# Mutating a minibinder against a glycosyl transferase

How can a small protein cover a site where greasy helical side chains lie among charged groups and exposed loop backbone? The target posing this problem is a bacterial glycosyl transferase family 28 C-terminal domain-containing protein. All structures and binding effects here are computed, so experiments might tell a different story.

Target sequence: MIFVTVGVQLPFDRLIRTMDEWASTRRRRDVLAQVGASTYVPRSLETRPFLKADELETVLQDAELIVAHAGMGSIITALELCKPIFILPRRAALGEHRNDHQLATATRMAAQPNVTVADDEQSLVGMLDAFRPHQAAQGLASQASERLLTELTAFIQAPAGRGRPGARA

Starting 70-residue binder: LPPREYTVPLPNPLSDDPDDIRRVRFLAQGGRLLGVDVDDADDNEDLKDAYRADPAFQRVLAAALAISAQ

Modelled complex:
């Protein structure tokens, strides 16, 4: 199955519409979308405005592909789970955000082995049509020791206003 | 060097509520910040910018970058 997410606060009808049209024309019934504040009403996607944490964990574990806005939370989660992710950045020129921070995020994260950036809707459709779940999973598994599948989790408690030993000359 | 993920609880810099504490995640690689995430705010770029400028976050980031550069 394919999991689509746009975040929770901002609409992203361009992504939802693209996925709906692709699923409709390719007769796909395996697309679940977290649509947040989006107003486009898809006909071929299963939709949720929001997924609770336990349901989201199940959906992400089952996903063969994540398709998302260029949000760092979606990208980090895909890295943690070793899932392929296609990202479509929000664009200021289209009124989707007041700046192009997501485009900058996409540029920085494009080097990660599981991240693929769609420049536009046509590129995304082409990427979806070319996607082979078995080959993608096999490719990520074969790269585990060589690229990124070091431990991505570290926990640091913020010191309470104390000492910045390396910050002072 | 592979990227390292860090998670830190920090007060929301845009909130007057001292109990509004968020889980902030970030990636660092090669002594550089790759990006910042805040739970349940993946599409809120303004909040992420507020954290990038926040002194409490900057102290945690400086420590993380020193580790990732070794």
């Amino acid at each position: 199955m394919i999991f689509v997410t746009v975040g929770v606060q901002l609409p992203f009808d361009r992504l939802i519409r693209t996925m709906d049209e692709w699923a409709s024309t390719r007769r796909r019934r395996d697309v679940l979308a977290q649509v947040g504040a989006s107003t486009y009403v898809p006909r071929s996607l299963e939709t949720r405005p929001f997924l609770k944490a336990d349901e989201l964990e199940t959906v992400l574990q089952d996903a063969e592909l994540i398709v998302a806005h260029a949000g760092m939370g979606s990208i980090i989660t895909a890295l943690e789970l070793c899932k392929p992710i296609f990202i479509l950045p929000r664009r200021a020129a289209l009124g989707e955000h007041r700046n192009d921070h997501q485009l900058a995020t996409a540029t920085r994260m494009a080097a990660q082995p599981n991240v693929t950036v769609a420049d536009d809707e046509q590129s995304l459709v082409g990427m979806l049509d070319a996607f082979r779940p078995h080959q993608a999973a096999q490719g990520l598994a074969s790269q585990a020791s060589e690229r990124l599948l070091t431990e991505l989790t570290a926990f640091i408690q913020a010191p309470a206003g104390r000492g910045r030993p390396g910050a002072r000359a | 060097l592979p990227p390292r993920e860090y998670t830190v609880p920090l007060p929301n810099p845009l909130s007057d509520d001292p109990d509004d504490i968020r889980r902030v995640r970030f990636l660092a690689q090669g002594g550089r910040l790759l990006g910042v995430d805040v739970d349940d705010a993946d599409d809120n770029e303004d909040l992420k910018d507020a954290y990038r400028a926040d002194p409490a976050f900057q102290r945690v980031l400086a420590a993380a970058l020193a580790i990732s550069a070794q």

Each round mutates the best design so far and is judged against it. Mutated residues are the binder's, and the partners they touch are the target's.

## Round 1: L27I

Binder Leu27, on strand 2, rests against target Met72 and Ile76. Can its isomer isoleucine stand in?

Result: The mutation is predicted to diminish binding greatly, and no reliable pose emerges. Branching next to the backbone may fit this hydrophobic patch poorly.

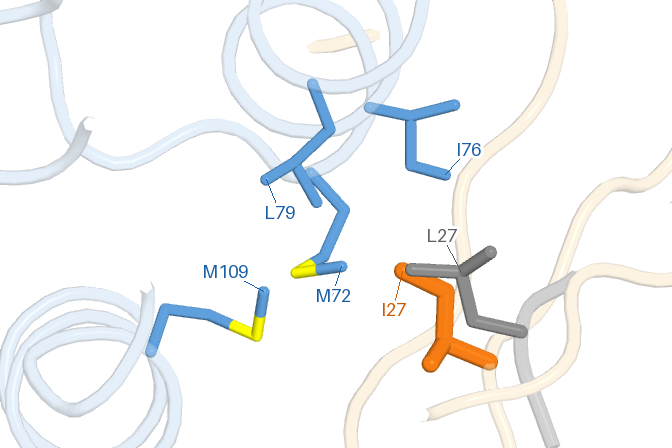
L27I, with the old side chain gray, the new orange, and target Met72, Ile76, Leu79 and Met109 blue. Each close-up shows one of several predicted models, with close polar atoms joined by dashes; the text goes by what most predictions agree on, which may be fewer bonds.

## Round 2: L34P

Leu34, on strand 3, touches Met109 and hydrogen-bonds through its backbone to Arg108. What does proline do here?

Result: The calculation strongly disfavors it and cannot place the binder confidently. Proline lacks an amide hydrogen and probably distorts the strand.

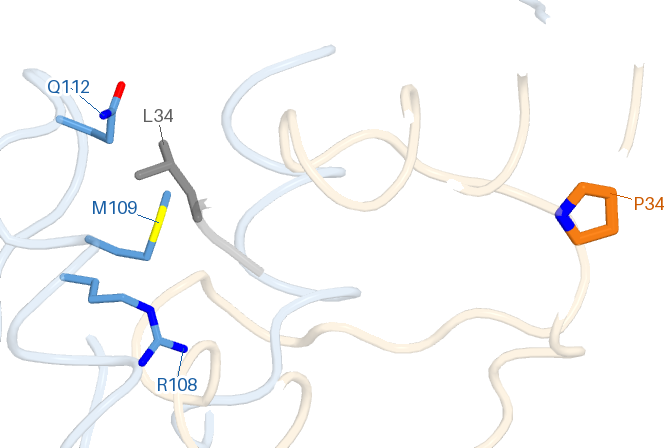
L34P overlaid on the earlier pose, beside target Arg108 and Met109.

## Round 3: D37A

Asp37, on strand 3, contacts Met72 and hydrogen-bonds to the Gly73 backbone. How does alanine compare?

Result: The predicted effect is positive, and D37A is carried forward. Ala37 keeps only the Met72 contact, suggesting that burying a carboxylate costs more than its hydrogen bond repays.

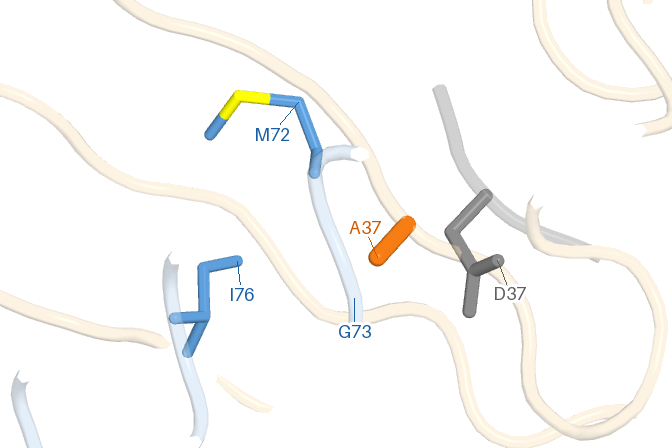
D37A beside target Met72, Gly73 and Ile76.

## Round 4: P3A/E45D

Loop residue Pro3 touches Gln112 and Leu140 and shares a backbone hydrogen bond with Ala141. Glu45, on helix 1, meets His97 and His101. What if both shrink?

Result: The pair is predicted to diminish binding. The binder shifts, and both new residues merely graze the target. Shorter reach may matter, but neither mutation is isolated.

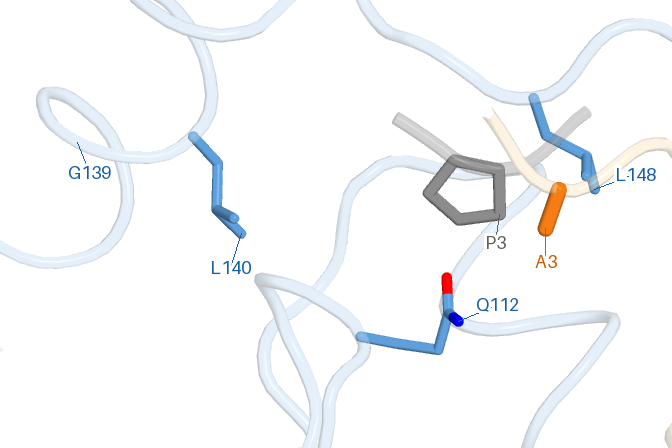
P3A near target Gln112 and Leu140.

## Round 5: P3A/E5V/A64I/I67D

Pro3 lies against Gln112 and Leu140, and strand 1's Glu5 against Ile76 and Glu80. On helix 2, Ala64 has no steady partner and Ile67 touches Leu148. How do these mutations fare together?

Result: The calculation favors the set, and all four are kept. In a shifted pose, Val5 retains Ile76 and Glu80, binder Leu27 gains target Met109, and the other new residues touch little. Relieving charge repulsion with Glu80 plausibly helps, though no single mutation can be credited.

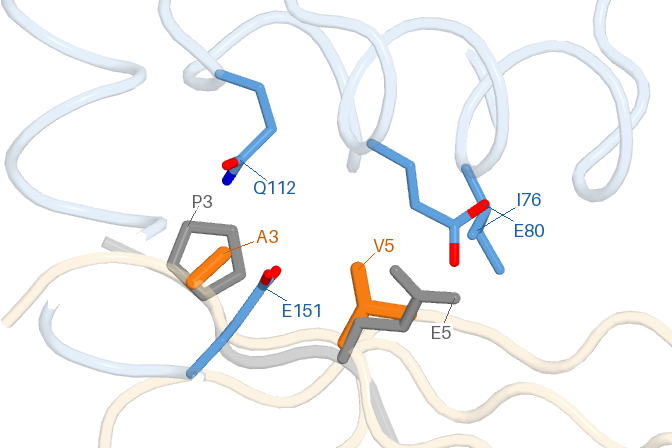
E5V and P3A near target Ile76, Glu80 and Gln112, with the old binder overlaid on the new pose.

## Round 6: A3H/R25Q/L27Y/A37F

Arg25, on strand 2, forms a salt bridge with Glu80 and hydrogen-bonds to Thr77 and the Gly73 backbone. Ala3 grazes Gln112, while Leu27 and Ala37 share Met72. What follows from glutamine at 25 and rings at the others?

Result: The predicted effect is strongly negative, with no dependable pose. Lost arginine bonds and crowding near Met72 are both possible causes.

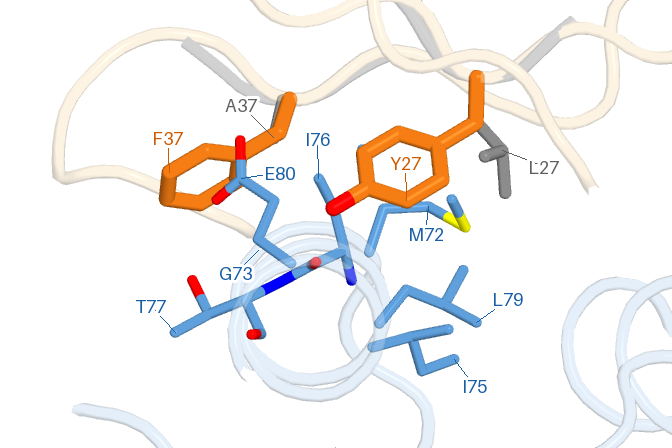
L27Y and A37F overlaid on the earlier pose, near target Met72, Ile76 and Leu79.

## Round 7: L65R

Leu65, on helix 2, has no lasting target contact. Does arginine make a difference?

Result: Predicted binding is about unchanged, and leucine stays. The pose moves, but Arg65 likewise finds no partner.

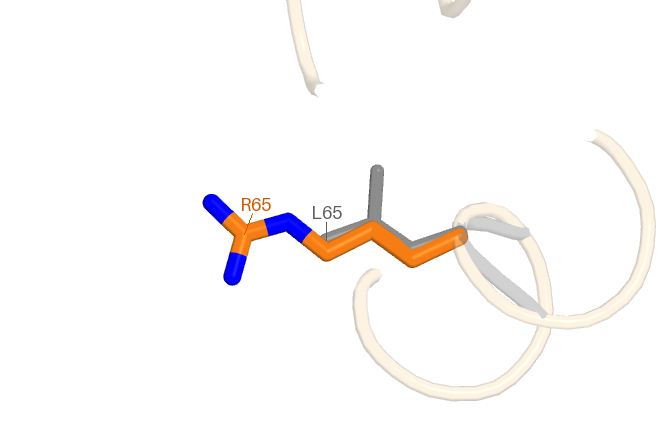
L65R, with the old binder overlaid on the new pose and no target residue nearby.

## Round 8: V36F/A41Q

Val36, on strand 3, brushes Met72 and Ile76, and loop residue Ala41 skims Gly73. What do larger side chains bring?

Result: The pair is predicted to boost binding and is carried forward. Phe36 still touches lightly, while Gln41 meets Val8 and Leu56 and hydrogen-bonds to Gln34 and the Leu51 backbone. As the binder shifts, its Asp46 gains a salt bridge with target Arg98. Either mutation could be responsible.

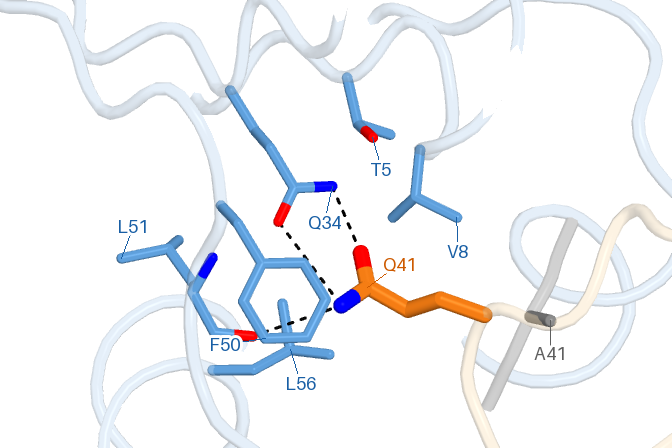
A41Q near target Val8, Gln34, Leu51 and Leu56, with the old binder overlaid on the new pose.

## Round 9: F36Y

Phe36 only just reaches Met72 and Ile76. Does adding a hydroxyl matter?

Result: The predicted effect is neutral, so phenylalanine remains. Tyr36 makes the same faint contacts, suggesting there is room for the hydroxyl.

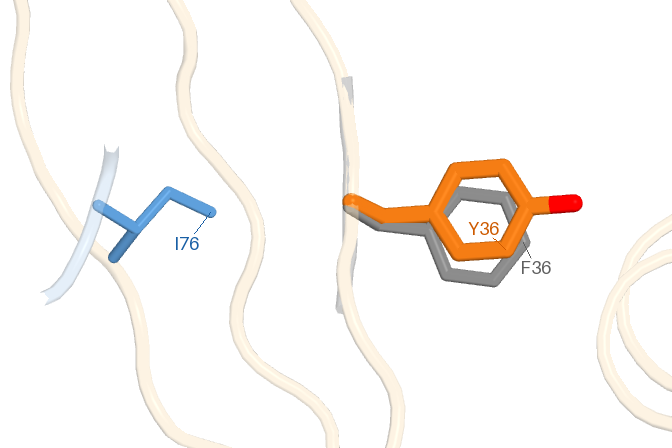
F36Y beside target Ile76, with the old binder overlaid on the new pose.

## Round 10: N44D

Loop residue Asn44 grazes Gln9. What happens when it becomes acidic?

Result: The calculation has no clear preference, and Asn44 stays. Asp44 sits more firmly against Gln9, but binder Asp43 loses its hydrogen bond to the target's Val8 backbone, perhaps an even trade.

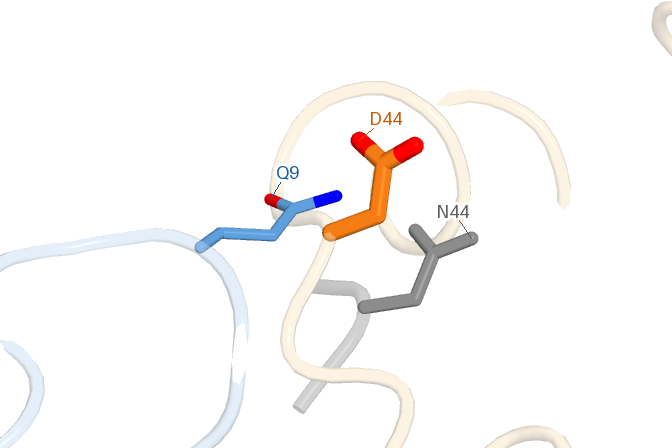
N44D beside target Gln9.

## Round 11: L27V/L34H

Leu27 now contacts Met72, Ile76, Leu79 and Met109, while Leu34 meets Arg108 and Met109. Can valine and histidine take over?

Result: This pair is strongly disfavored by the calculation. In a shifted pose, His34 keeps its partners but Val27 misses Met109. A short, branched residue at 27 or a polar one at 34 may spoil the hydrophobic fit.

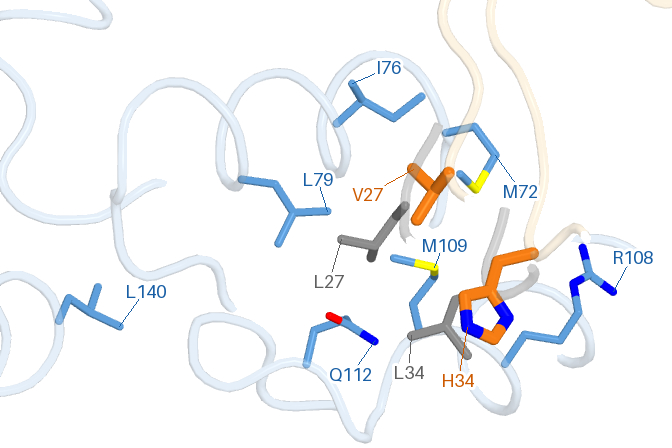
L27V/L34H near target Met72, Ile76, Arg108 and Met109.

## Round 12: P9H

Pro9, on strand 1, lies against Thr153 and Gln157. How does histidine fare?

Result: Predicted binding hardly changes, and proline is retained. His9 only brushes Gln157, so these contacts seem to contribute little.

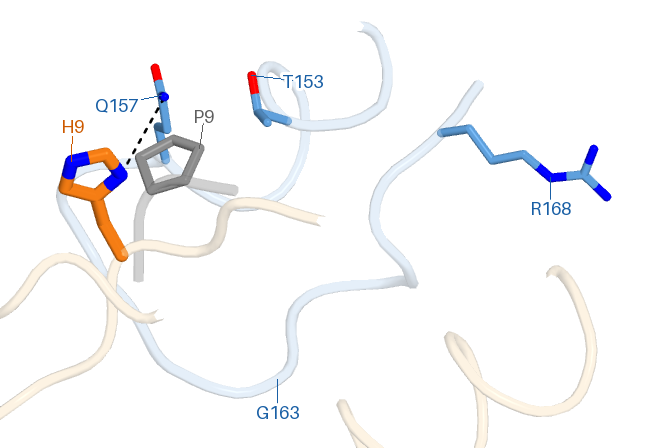
P9H near target Thr153 and Gln157.

## Round 13: V5H/L33W

Val5 contacts Ile76 and Glu80, and Leu33, on strand 3, skims Arg108. What do aromatic replacements do?

Result: The predicted effect is negative. Yet His5 adds hydrogen bonds to Glu80 and the Ala141 backbone, and Trp33 reaches Arg168 and Ala169. Binder Leu27 loses target Leu79, but the contacts offer no clear explanation.

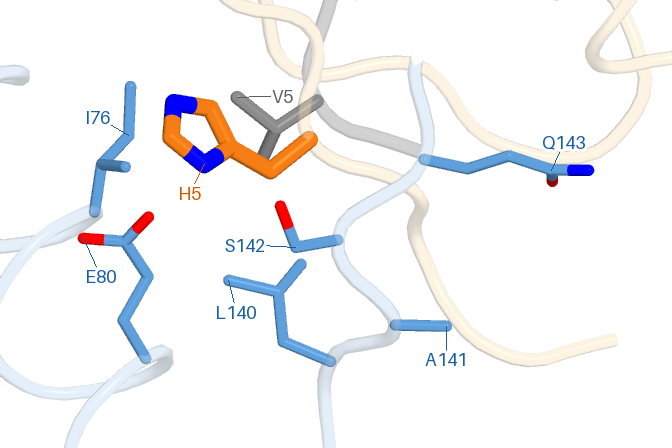
V5H near target Ile76, Glu80, Leu140 and Ala141.

## Round 14: A3L

Ala3 makes glancing contact with Gln112. Does a longer hydrophobic side chain change anything?

Result: The calculation rates both about equally, so alanine stays. Leu3 reaches Leu79 and Leu140, apparently with little net benefit.

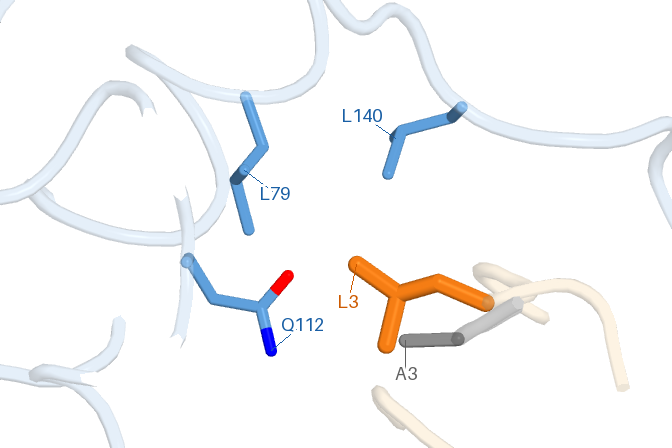
A3L near target Leu79, Gln112 and Leu140.

## Round 15: D67N

Asp67 now rests against Leu148. What if its charge is removed?

Result: The predicted effect is negligible, and aspartate remains. Asn67 has no steady partner, suggesting that this contact is dispensable.

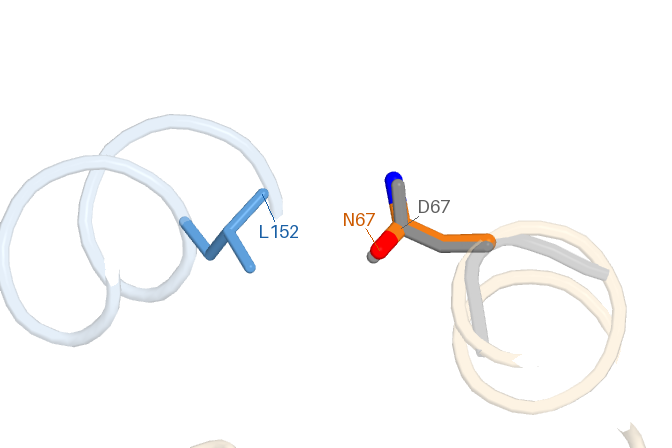
D67N near target Leu152, with the old binder overlaid on the new pose.

## Round 16: R4K/Q41G

Arg4, on strand 1, has no stable contact, whereas Gln41 engages Val8, Gln34, Leu51 and Leu56. How do lysine and glycine compare?

Result: Predicted binding is much the same, and neither is adopted. The pose shifts, with neither new residue holding the target. Gln41's bonds may therefore matter less than they appear to.

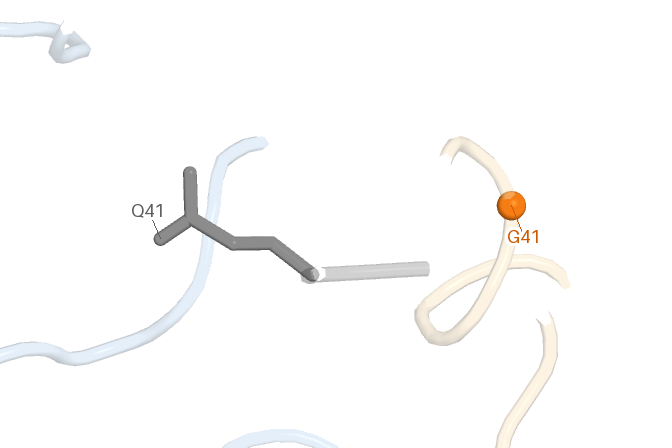
Q41G, with the old binder overlaid on the new pose and no target residue nearby.

## Round 17: P9M/R25Y/L34I/D49Y

Pro9 touches Thr153 and Gln157, Arg25 bonds to Gly73, Thr77 and Glu80, Leu34 meets Met109, and helix 1's Asp49 grazes Arg98. What comes of replacing them all?

Result: The set is predicted to diminish binding sharply. Tyr25 touches only Ile76, Ile34 loses Met109, and Met9 and Tyr49 lack steady partners. Losing the arginine's polar network is a likely contributor, though it is not tested alone.

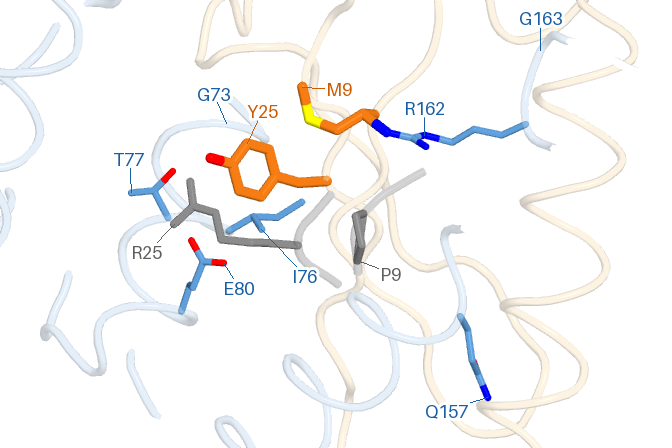
R25Y and P9M near target Gly73, Thr77, Glu80 and Gln157.

## Round 18: F36W

Phe36 lightly contacts Met72 and Ile76. How does tryptophan's double ring fare?

Result: The calculation disfavors it. Trp36 touches just as lightly, and binder Asp46 loses its salt bridge with target Arg98. Since tyrosine is tolerated, the extra bulk may disturb the interface indirectly.

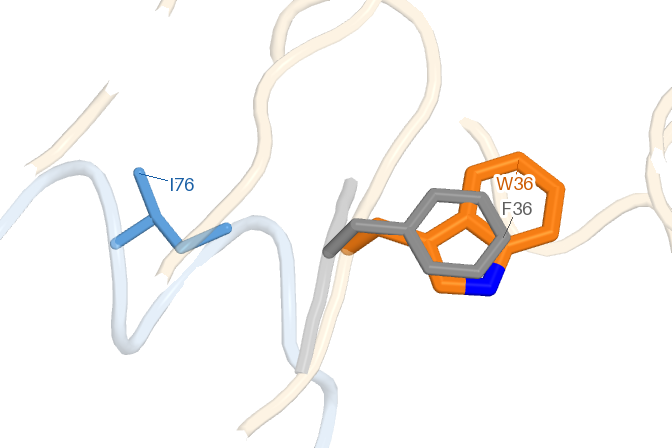
F36W beside target Ile76.

## The best design

The design from round 8 ranks highest, with predicted binding far better than the start's. It carries P3A/E5V/V36F/D37A/A41Q/A64I/I67D.

Final sequence: LPARVYTVPLPNPLSDDPDDIRRVRFLAQGGRLLGFAVDDQDDNEDLKDAYRADPAFQRVLAAILADSAQ

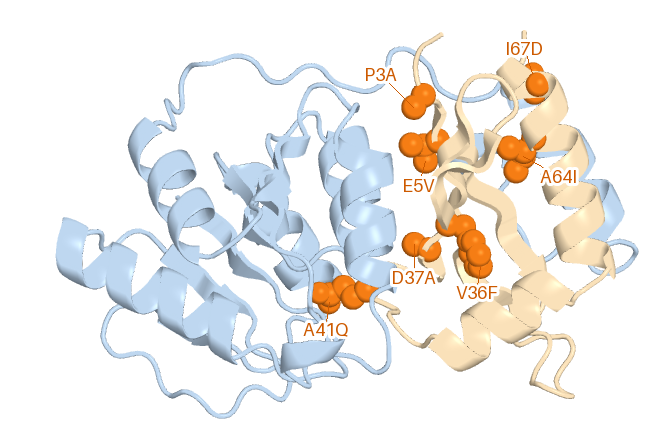
The final complex, with the target pale blue, the binder pale orange and side chains that differ from the start as orange spheres.

## What this target wants

The predictions favor binder strands that cover the target's hydrophobic patch of Met72, Ile76, Leu79 and Met109, using leucine at 27 and 34 and a small, uncharged residue at 37. Around that patch, the preferred design pairs binder Arg25 with target Thr77 and Glu80, sets a neutral valine at 5 beside Glu80, and links binder Asp46 to target Arg98, though none of these is tested alone. Binder position 36 accepts phenylalanine or tyrosine, while 3, 9, 41, 44, 65 and 67 each tolerate a substitution.

The calculations argue against isoleucine at 27, proline at 34, tryptophan at 36 and aspartate at 37, and, less directly, against replacing Arg25. Extra contacts elsewhere do not by themselves boost predicted binding.